Engineer: The target is a DUF3783 domain-containing protein from Oscillospiraceae: MFMSRKLLLFGFEELPTILAAAAAAGPFGAEVVPVARQDYNKPLAVLAGLDDDPGTVLPFNGGPLGGRMVVLCGLEDQVDRLLPALSQAGIGRDCLKAVLTPHNRTWTAVKLYQELLREHQAMNGR

The starting nanobody, numbered sequentially, is: QVQLVESGGGLAQAGGSLRLSCAASGRTISNYAMAWFRQPPGKEREFVAAGSPGGGSTYYADSVKGRFTISRDNAKNTVYLQMNSLKPEDTAVYYCAALLFYPGTSAEDYQYWGQGTQVTVSS

Folding the sequences together gives this model.
Amino acid sequence: MFMSRKLLLFGFEELPTILAAAAAAGPFGAEVVPVARQDYNKPLAVLAGLDDDPGTVLPFNGGPLGGRMVVLCGLEDQVDRLLPALSQAGIGRDCLKAVLTPHNRTWTAVKLYQELLREHQAMNGR
Amino acid sequence: QVQLVESGGGLAQAGGSLRLSCAASGRTISNYAMAWFRQPPGKEREFVAAGSPGGGSTYYADSVKGRFTISRDNAKNTVYLQMNSLKPEDTAVYYCAALLFYPGTSAEDYQYWGQGTQVTVSS
Repeated sequence: MFMSRKLLLFGFEELPTILAAAAAAGPFGAEVVPVARQDYNKPLAVLAGLDDDPGTVLPFNGGPLGGRMVVLCGLEDQVDRLLPALSQAGIGRDCLKAVLTPHNRTWTAVKLYQELLREHQAMNGR
Repeated sequence: QVQLVESGGGLAQAGGSLRLSCAASGRTISNYAMAWFRQPPGKEREFVAAGSPGGGSTYYADSVKGRFTISRDNAKNTVYLQMNSLKPEDTAVYYCAALLFYPGTSAEDYQYWGQGTQVTVSS
């Protein structure tokens, strides 16, 4: 069984932006997964459908992330074509990006976003 | 697919310097965090240094801070490790690795690896 291709969306609260992401990802055979704020404390692997949800995690009750983030699952070999397509759909440099990895698959969206934001701010502070 | 080829290894005396290079091909490294790992004789592979895709953030293992510097030249698709004040404990096979977008210190996260270059530091 091959790994499914997914694009997890965080901080996408407007339907037109989700539909634009879906249109950009479709040619790559990728499912777009808009993640609700209440699920920001679930492990990324659960959100990607790679692990079962044990149902023991309480709904996230914190505030918004503060920006948008996408997590690529199974799309690492497509980035030369995918990144321009995402940019044309309005998902450019202002949107934080990561791939799902063995190390971060147990992280929550909140933890990942904070790590990526720290990196993004360091790059822009130059 | 990204291919990584390390060079610049060899024999050095304690207190000396070496400069490792990692030439990437197949894809530009502009979207990749690049890292160096090393495997000392009889030990597990360990993190040495990493740099963000734009080169703005760098990270070092405590054992090499102040002595080693990671840098990159995206125009040449190449990453470097400047190794100063070398110690016998720095003896290892050094590996270059690449990971999309975000650097990490866990070898298991890295998608592409070079074949390694031997660094031997004599006392």

Analyst: All structures and binding effects here are model predictions, and experiments might show otherwise.

Engineer: The first trial gives the binder asparagine in place of Arg27, arginine in place of Ser52 and phenylalanine in place of Tyr102. On the target, Arg27 salt-bridges Asp80, Ser52 grazes Met123 and Tyr102 hydrogen-bonds to Glu115. What happens?

Analyst: The modelled interface deteriorates sharply. Arg52 rests against target Met123, but the salt bridge becomes a hydrogen bond, and phenylalanine has no hydroxyl for Glu115. Those polar losses probably matter.

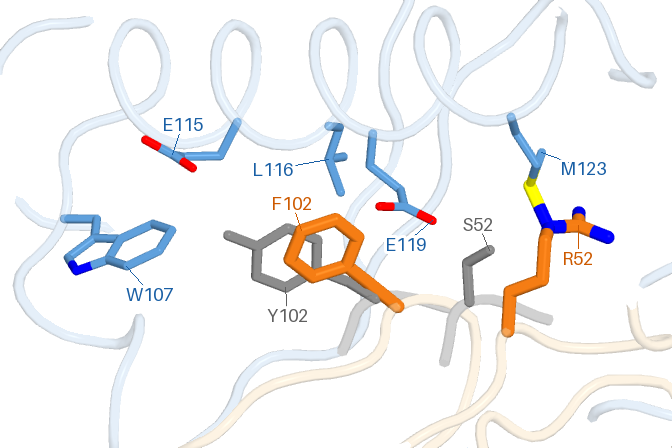
Phenylalanine in place of Tyr102 and arginine in place of Ser52 (old gray, new orange), with target Glu115 and Met123 (blue). Dashes in these pictures mark polar contacts in a single prediction; the text goes by what most predictions agree on, which may be fewer bonds.

Engineer: What about phenylalanine in place of Asn31, arginine in place of Tyr102 and aspartate in place of Glu108? The originals respectively skim target Leu83, lie along the Glu115 helix and touch Pro102.

Analyst: This is predicted to bind far worse than the start. No reliable pose emerges, so contacts cannot explain it.

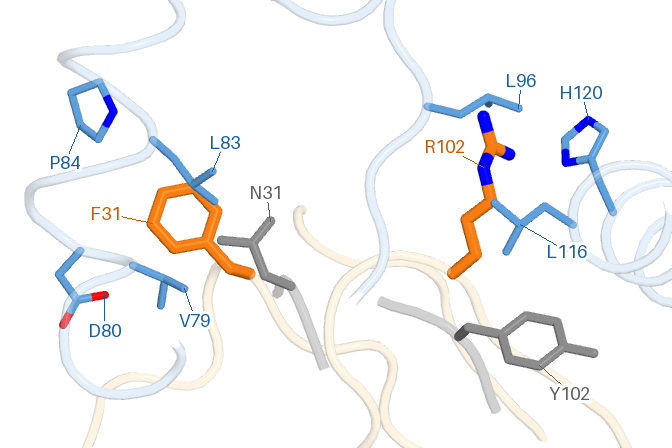
Arginine in place of Tyr102 and phenylalanine in place of Asn31, with target Leu83 and Leu116.

Engineer: Next come asparagine in place of Gly54, asparagine in place of Tyr102 and isoleucine in place of Glu108. Gly54 brushes target Met123; the others contact its Glu115 and Pro102.

Analyst: The modelled interface improves, making this the running best. Asn102 hydrogen-bonds to the target's Lys97 backbone, Asn54 meets Met123 and Ile108 retains Pro102. A shorter polar side chain may suit the strand's backbone, though no swap is isolated.

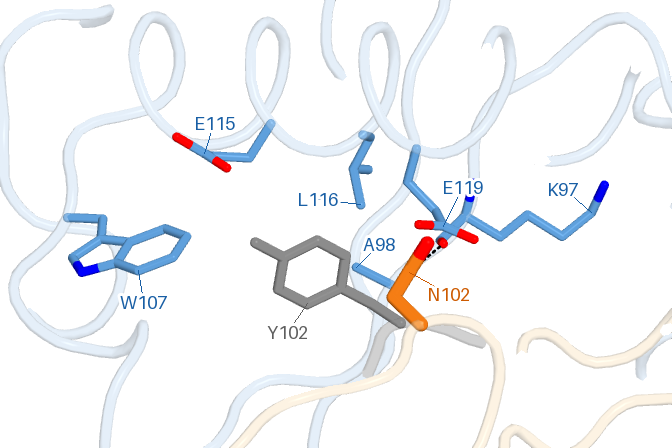
Asparagine in place of Tyr102, with target Lys97 and Leu116.

Engineer: From there, take glycine in place of Asn54, tryptophan in place of Asn102, tyrosine in place of Pro103 and threonine in place of Ser106. Their current target partners are Met123, Lys97, Glu119 and His103.

Analyst: A much weaker binder is expected. Trp102 reaches target Trp107 and Leu116, but hydrogen bonds to Lys97, His103 and Glu119 disappear. Aromatic bulk apparently cannot compensate.

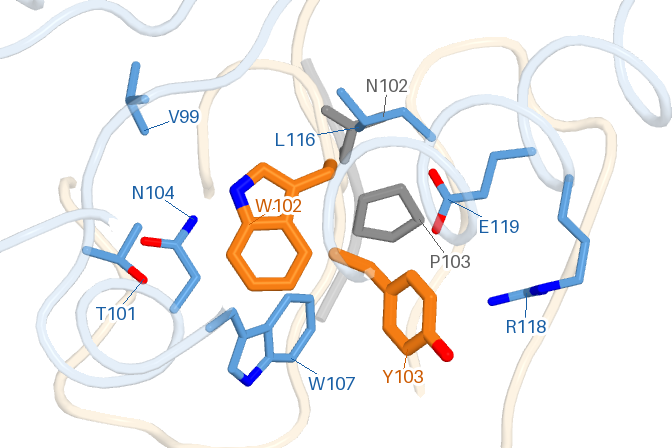
Tryptophan in place of Asn102 and tyrosine in place of Pro103, with target Trp107, Leu116 and Glu119.

Engineer: And glycine in place of Ser52, phenylalanine in place of Pro103 and glutamate in place of Asp109? The first two touch target Met123 and Glu119, while Asp109 hydrogen-bonds to Thr101 and the His103 backbone.

Analyst: These swaps are predicted to destabilize the complex greatly. The binder shifts, and Glu109 loses both bonds and lies near target Glu119, where like charges probably repel.

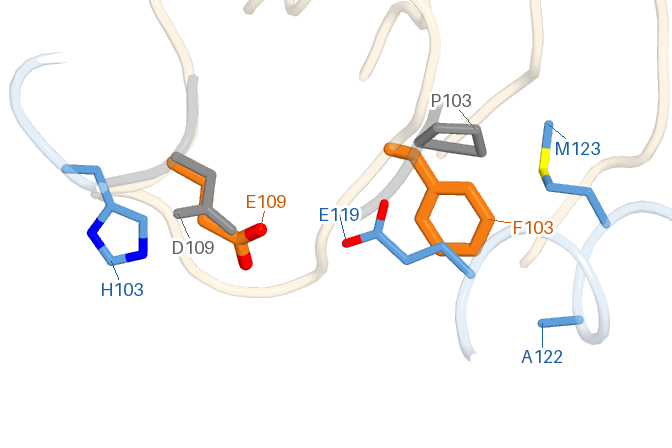
Glutamate in place of Asp109 and phenylalanine in place of Pro103, with target His103, Glu119 and Met123.

Engineer: Consider histidine in place of Asn102, lysine in place of Thr105 and aspartate in place of Ile108. Asn102 contacts target Lys97 and Leu116, Thr105 has no regular partner, and Ile108 touches target Pro102.

Analyst: This is predicted to bind better and becomes the running best. His102 keeps the backbone bond while adding target Glu119 and His120, Asp108 adds His103, and Lys105 finds no stable contact. Histidine may help by combining hydrogen bonding with a ring's packing surface.

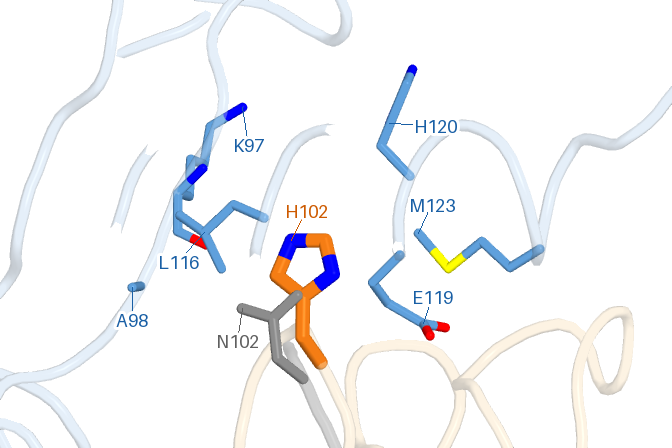
Histidine in place of Asn102, with target Lys97, Leu116 and His120.

Engineer: How about aspartate in place of Ser52, valine in place of Tyr59, tyrosine in place of Phe101 and tyrosine in place of Asp109? On the target, these contact Met123, Glu119, the Leu72/Leu83/Val99 patch and Thr101.

Analyst: It is far inferior by the score, with no dependable placement. A hydroxyl in that hydrophobic patch could be costly, but the cause is unresolved.

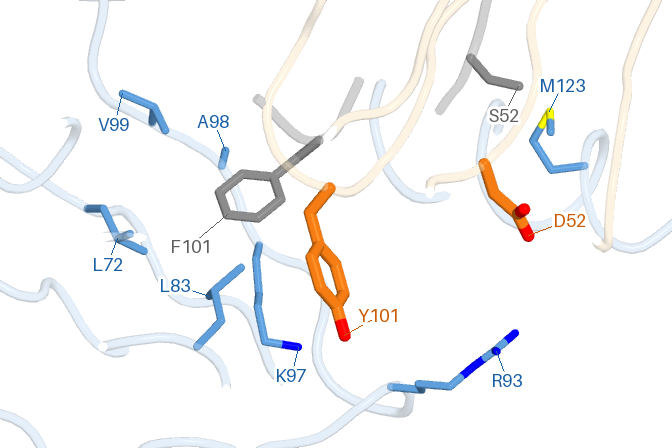
Tyrosine in place of Phe101 and aspartate in place of Ser52, with target Leu72, Leu83 and Met123.

Engineer: Suppose we have leucine in place of Phe101, arginine in place of Ser106 and glutamate in place of Asp108. Phe101 covers that patch, and the other two touch target His103.

Analyst: The modelled interface deteriorates badly. Arg106 salt-bridges target Glu115, but the pose moves, Leu101 misses Val99 and binder Arg27 loses Asp80. Leucine may fill the patch less completely.

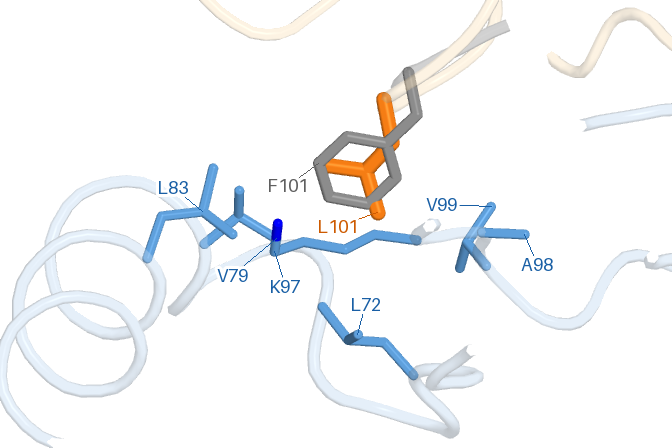
Leucine in place of Phe101, with target Leu72, Leu83 and Val99.

Engineer: What of phenylalanine in place of Gly56, tyrosine in place of Leu99 and alanine in place of Phe101? Phe101 holds the patch, while Gly56 only skims target Ala122 and Leu99 target Thr101.

Analyst: Predicted binding is far worse, and the pose is uncertain. Alanine's lone methyl plausibly leaves the patch uncovered, though the other swaps may contribute.

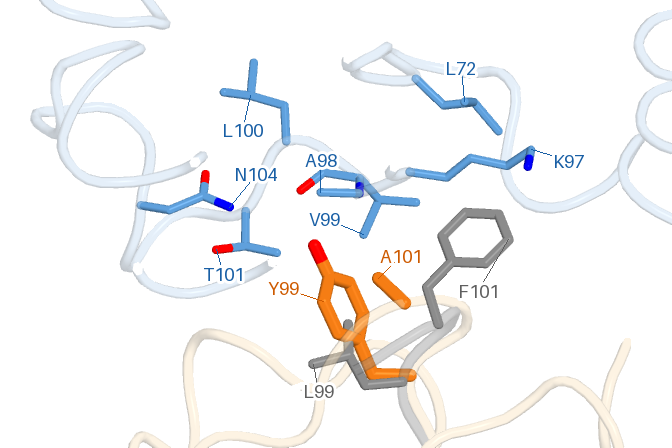
Alanine in place of Phe101 and tyrosine in place of Leu99, overlaid on the earlier pose with target Leu72 and Val99.

Engineer: Then phenylalanine in place of Leu99, leucine in place of Phe101 and asparagine in place of Asp108? The originals graze target Val99, occupy the patch and touch Pro102 and His103.

Analyst: This is expected to be a much weaker binder. It docks elsewhere, with Phe99 on target Leu19 and Ala22 and Leu101 on Ile18. That suggests Phe101 helps fix the site.

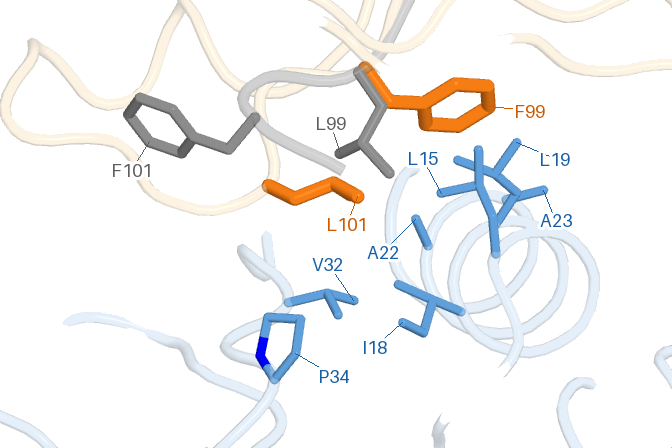
Leucine in place of Phe101 and phenylalanine in place of Leu99, with target Ile18, Leu19 and Ala22.

Engineer: Now tyrosine in place of Asn31, glycine in place of Leu100, aspartate in place of Ser106 and isoleucine in place of Asp108. Asn31 brushes target Leu83, Leu100 lies against Glu76, Val79 and Val99, and the others meet His103.

Analyst: By the score, it is greatly inferior. Tyr31 gains packing around target Asp80, and Asp106 still bonds to His103, but Gly100 hardly reaches the target. Losing leucine's hydrophobic contacts is a likely cost.

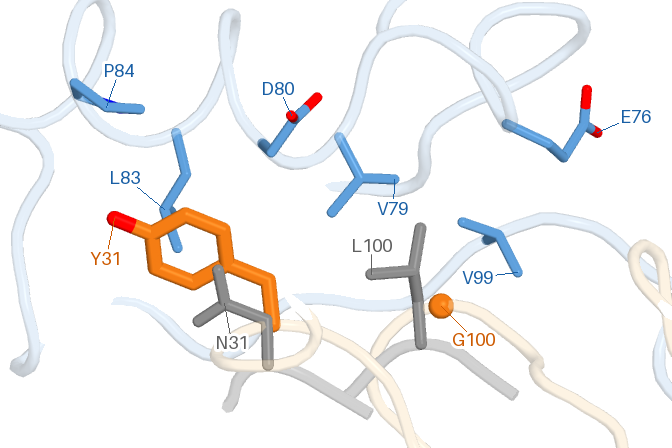
Tyrosine in place of Asn31 and glycine in place of Leu100, with target Val79, Leu83 and Val99.

Engineer: What follows from tryptophan in place of Asn31, arginine in place of Ser57 and asparagine in place of His102? Asn31 skims target Leu83, Ser57 bonds to Glu119, and His102 spans Lys97 and His120.

Analyst: Strong destabilization of the complex is predicted, although Trp31 packs more widely and Arg57 salt-bridges target Glu119. Contacts with target His120, Pro102 and the Met123 backbone vanish, but do not clearly explain so large a drop.

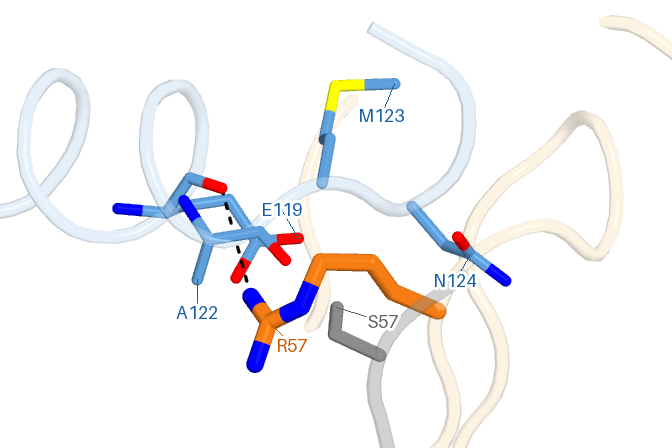
Arginine in place of Ser57, with target Glu119, Ala122 and Met123.

Engineer: Take aspartate in place of Asn31, tyrosine in place of Ser52, alanine in place of Ser57 and serine in place of Asp108. Their target neighbours are Leu83 (faintly), Met123, Glu119 and Pro102.

Analyst: The modelled interface deteriorates considerably. Tyr52 hydrogen-bonds to target Glu119, but Ala57 loses its bond there and Ser108 nearly lets go of Pro102. Several small losses may add up.

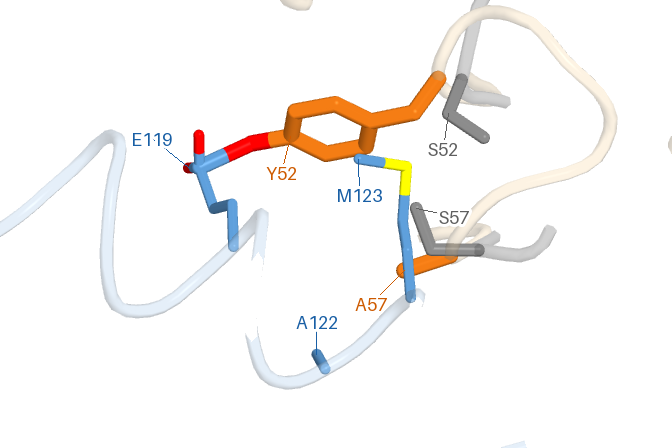
Alanine in place of Ser57 and tyrosine in place of Ser52, with target Glu119 and Met123.

Engineer: And serine in place of Asn54, isoleucine in place of Pro103, glycine in place of Ser106 and glutamate in place of Ala107? Asn54 bonds to target Met123 and Asn124, Pro103 touches Glu119, Ser106 bonds to His103, and Ala107 has no regular partner.

Analyst: A stronger binder is expected, so this becomes the running best. Ser54 and Gly106 give up contacts and Glu107 makes none, but Ile103's backbone hydrogen-bonds to target Glu119. Proline lacks an amide hydrogen, so supplying one may explain the gain. Earlier variants with aromatics there lack this bond.

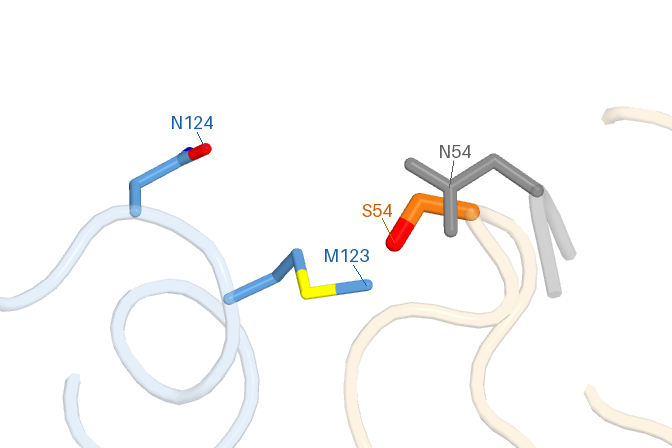
Serine in place of Asn54, with target Met123 and Asn124.

Engineer: Next are proline in place of Ser57, isoleucine in place of Leu100, proline in place of Ile103 and alanine in place of Gln111. Ser57 and Ile103 bond to target Glu119; the others touch Glu76.

Analyst: This is predicted to bind much worse, with no trustworthy pose. The prolines would remove hydrogen-bond donors facing Glu119, which is one possible cause.

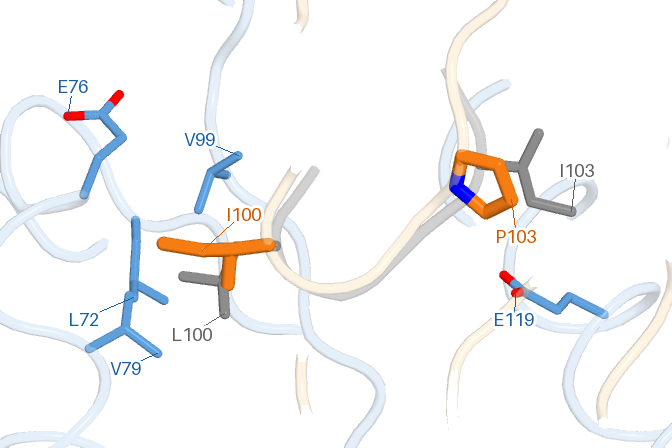
Isoleucine in place of Leu100 and proline in place of Ile103, with target Glu76, Val79 and Glu119.

Engineer: What about asparagine in place of Pro53, tyrosine in place of Ser57 and methionine in place of Phe101? Pro53 grazes target Glu119, Ser57 bonds to its backbone, and Phe101 fills the patch.

Analyst: It is inferior by the score. Met101 misses target Leu72, Val79 and Val99, and Tyr57 packs without the hydrogen bond. Either loss could be responsible.

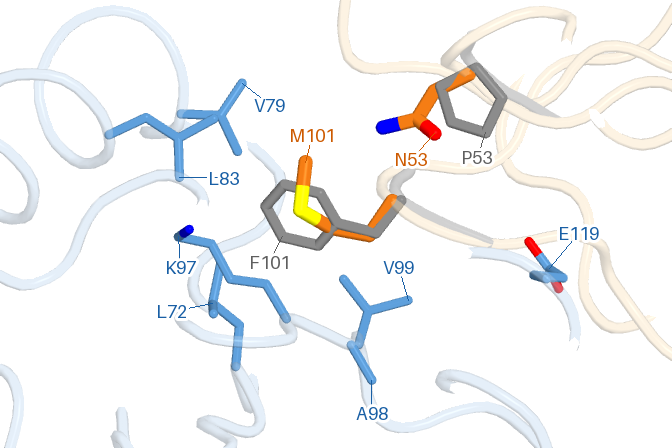
Methionine in place of Phe101 and asparagine in place of Pro53, with target Leu72, Val99 and Glu119.

Engineer: And glycine in place of Ser57, leucine in place of Tyr59 and tyrosine in place of Gln111? Ser57 bonds to target Glu119, which Tyr59 now only brushes, and Gln111 touches Glu76.

Analyst: The swaps are predicted to destabilize the complex. Gly57 merely skims target Met123 and the other two have no stable partner, so lost contact is the likely reason.

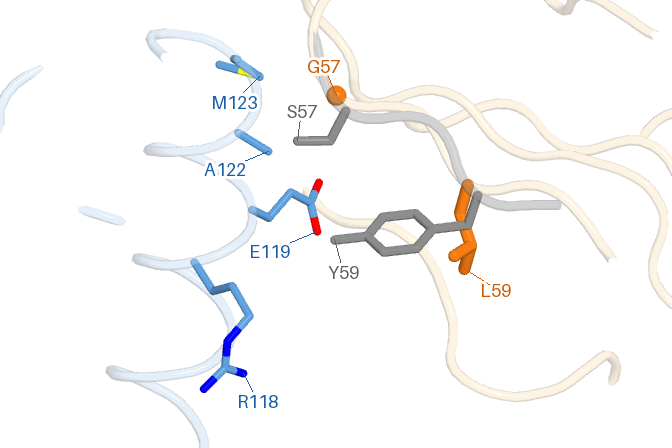
Glycine in place of Ser57 and leucine in place of Tyr59, with target Glu119 and Met123.

Engineer: Which design is best overall?

Analyst: The one from the fourteenth trial, predicted to bind far better than the start: QVQLVESGGGLAQAGGSLRLSCAASGRTISNYAMAWFRQPPGKEREFVAAGSPSGGSTYYADSVKGRFTISRDNAKNTVYLQMNSLKPEDTAVYYCAALLFHIGKGEDDYQYWGQGTQVTVSS

It carries Ser54, His102, Ile103, Lys105, Gly106, Glu107 and Asp108. In its confidently modelled interface, His102 bonds to the backbone of target Val99, and Lys105 now salt-bridges target Glu115.

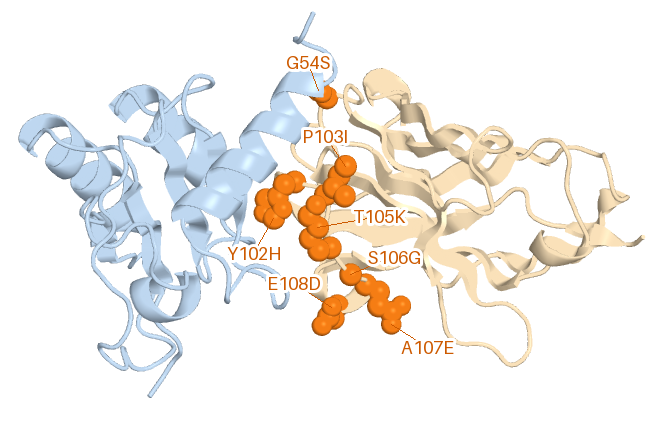
The whole complex, with the target pale blue, the binder pale orange and changed side chains as orange spheres.

Engineer: What does this target want from a binder?

Analyst: The predictions favor binder Leu100 and Phe101 on the hydrophobic patch, beside a compact polar residue such as His102 that bonds to the strand backbone. Around that core, they favor Arg27 pairing with target Asp80, Asp109 bonding to target Thr101 and His103, and small Ser57 and the Ile103 backbone bonding to target Glu119.

They disfavor designs that replace Phe101, strip Leu100's side chain, lengthen Asp109 or put phenylalanine, tryptophan or arginine at 102. Extra packing at binder position 31 does not rescue losses elsewhere. Since every trial combines swaps, each preference remains an inference.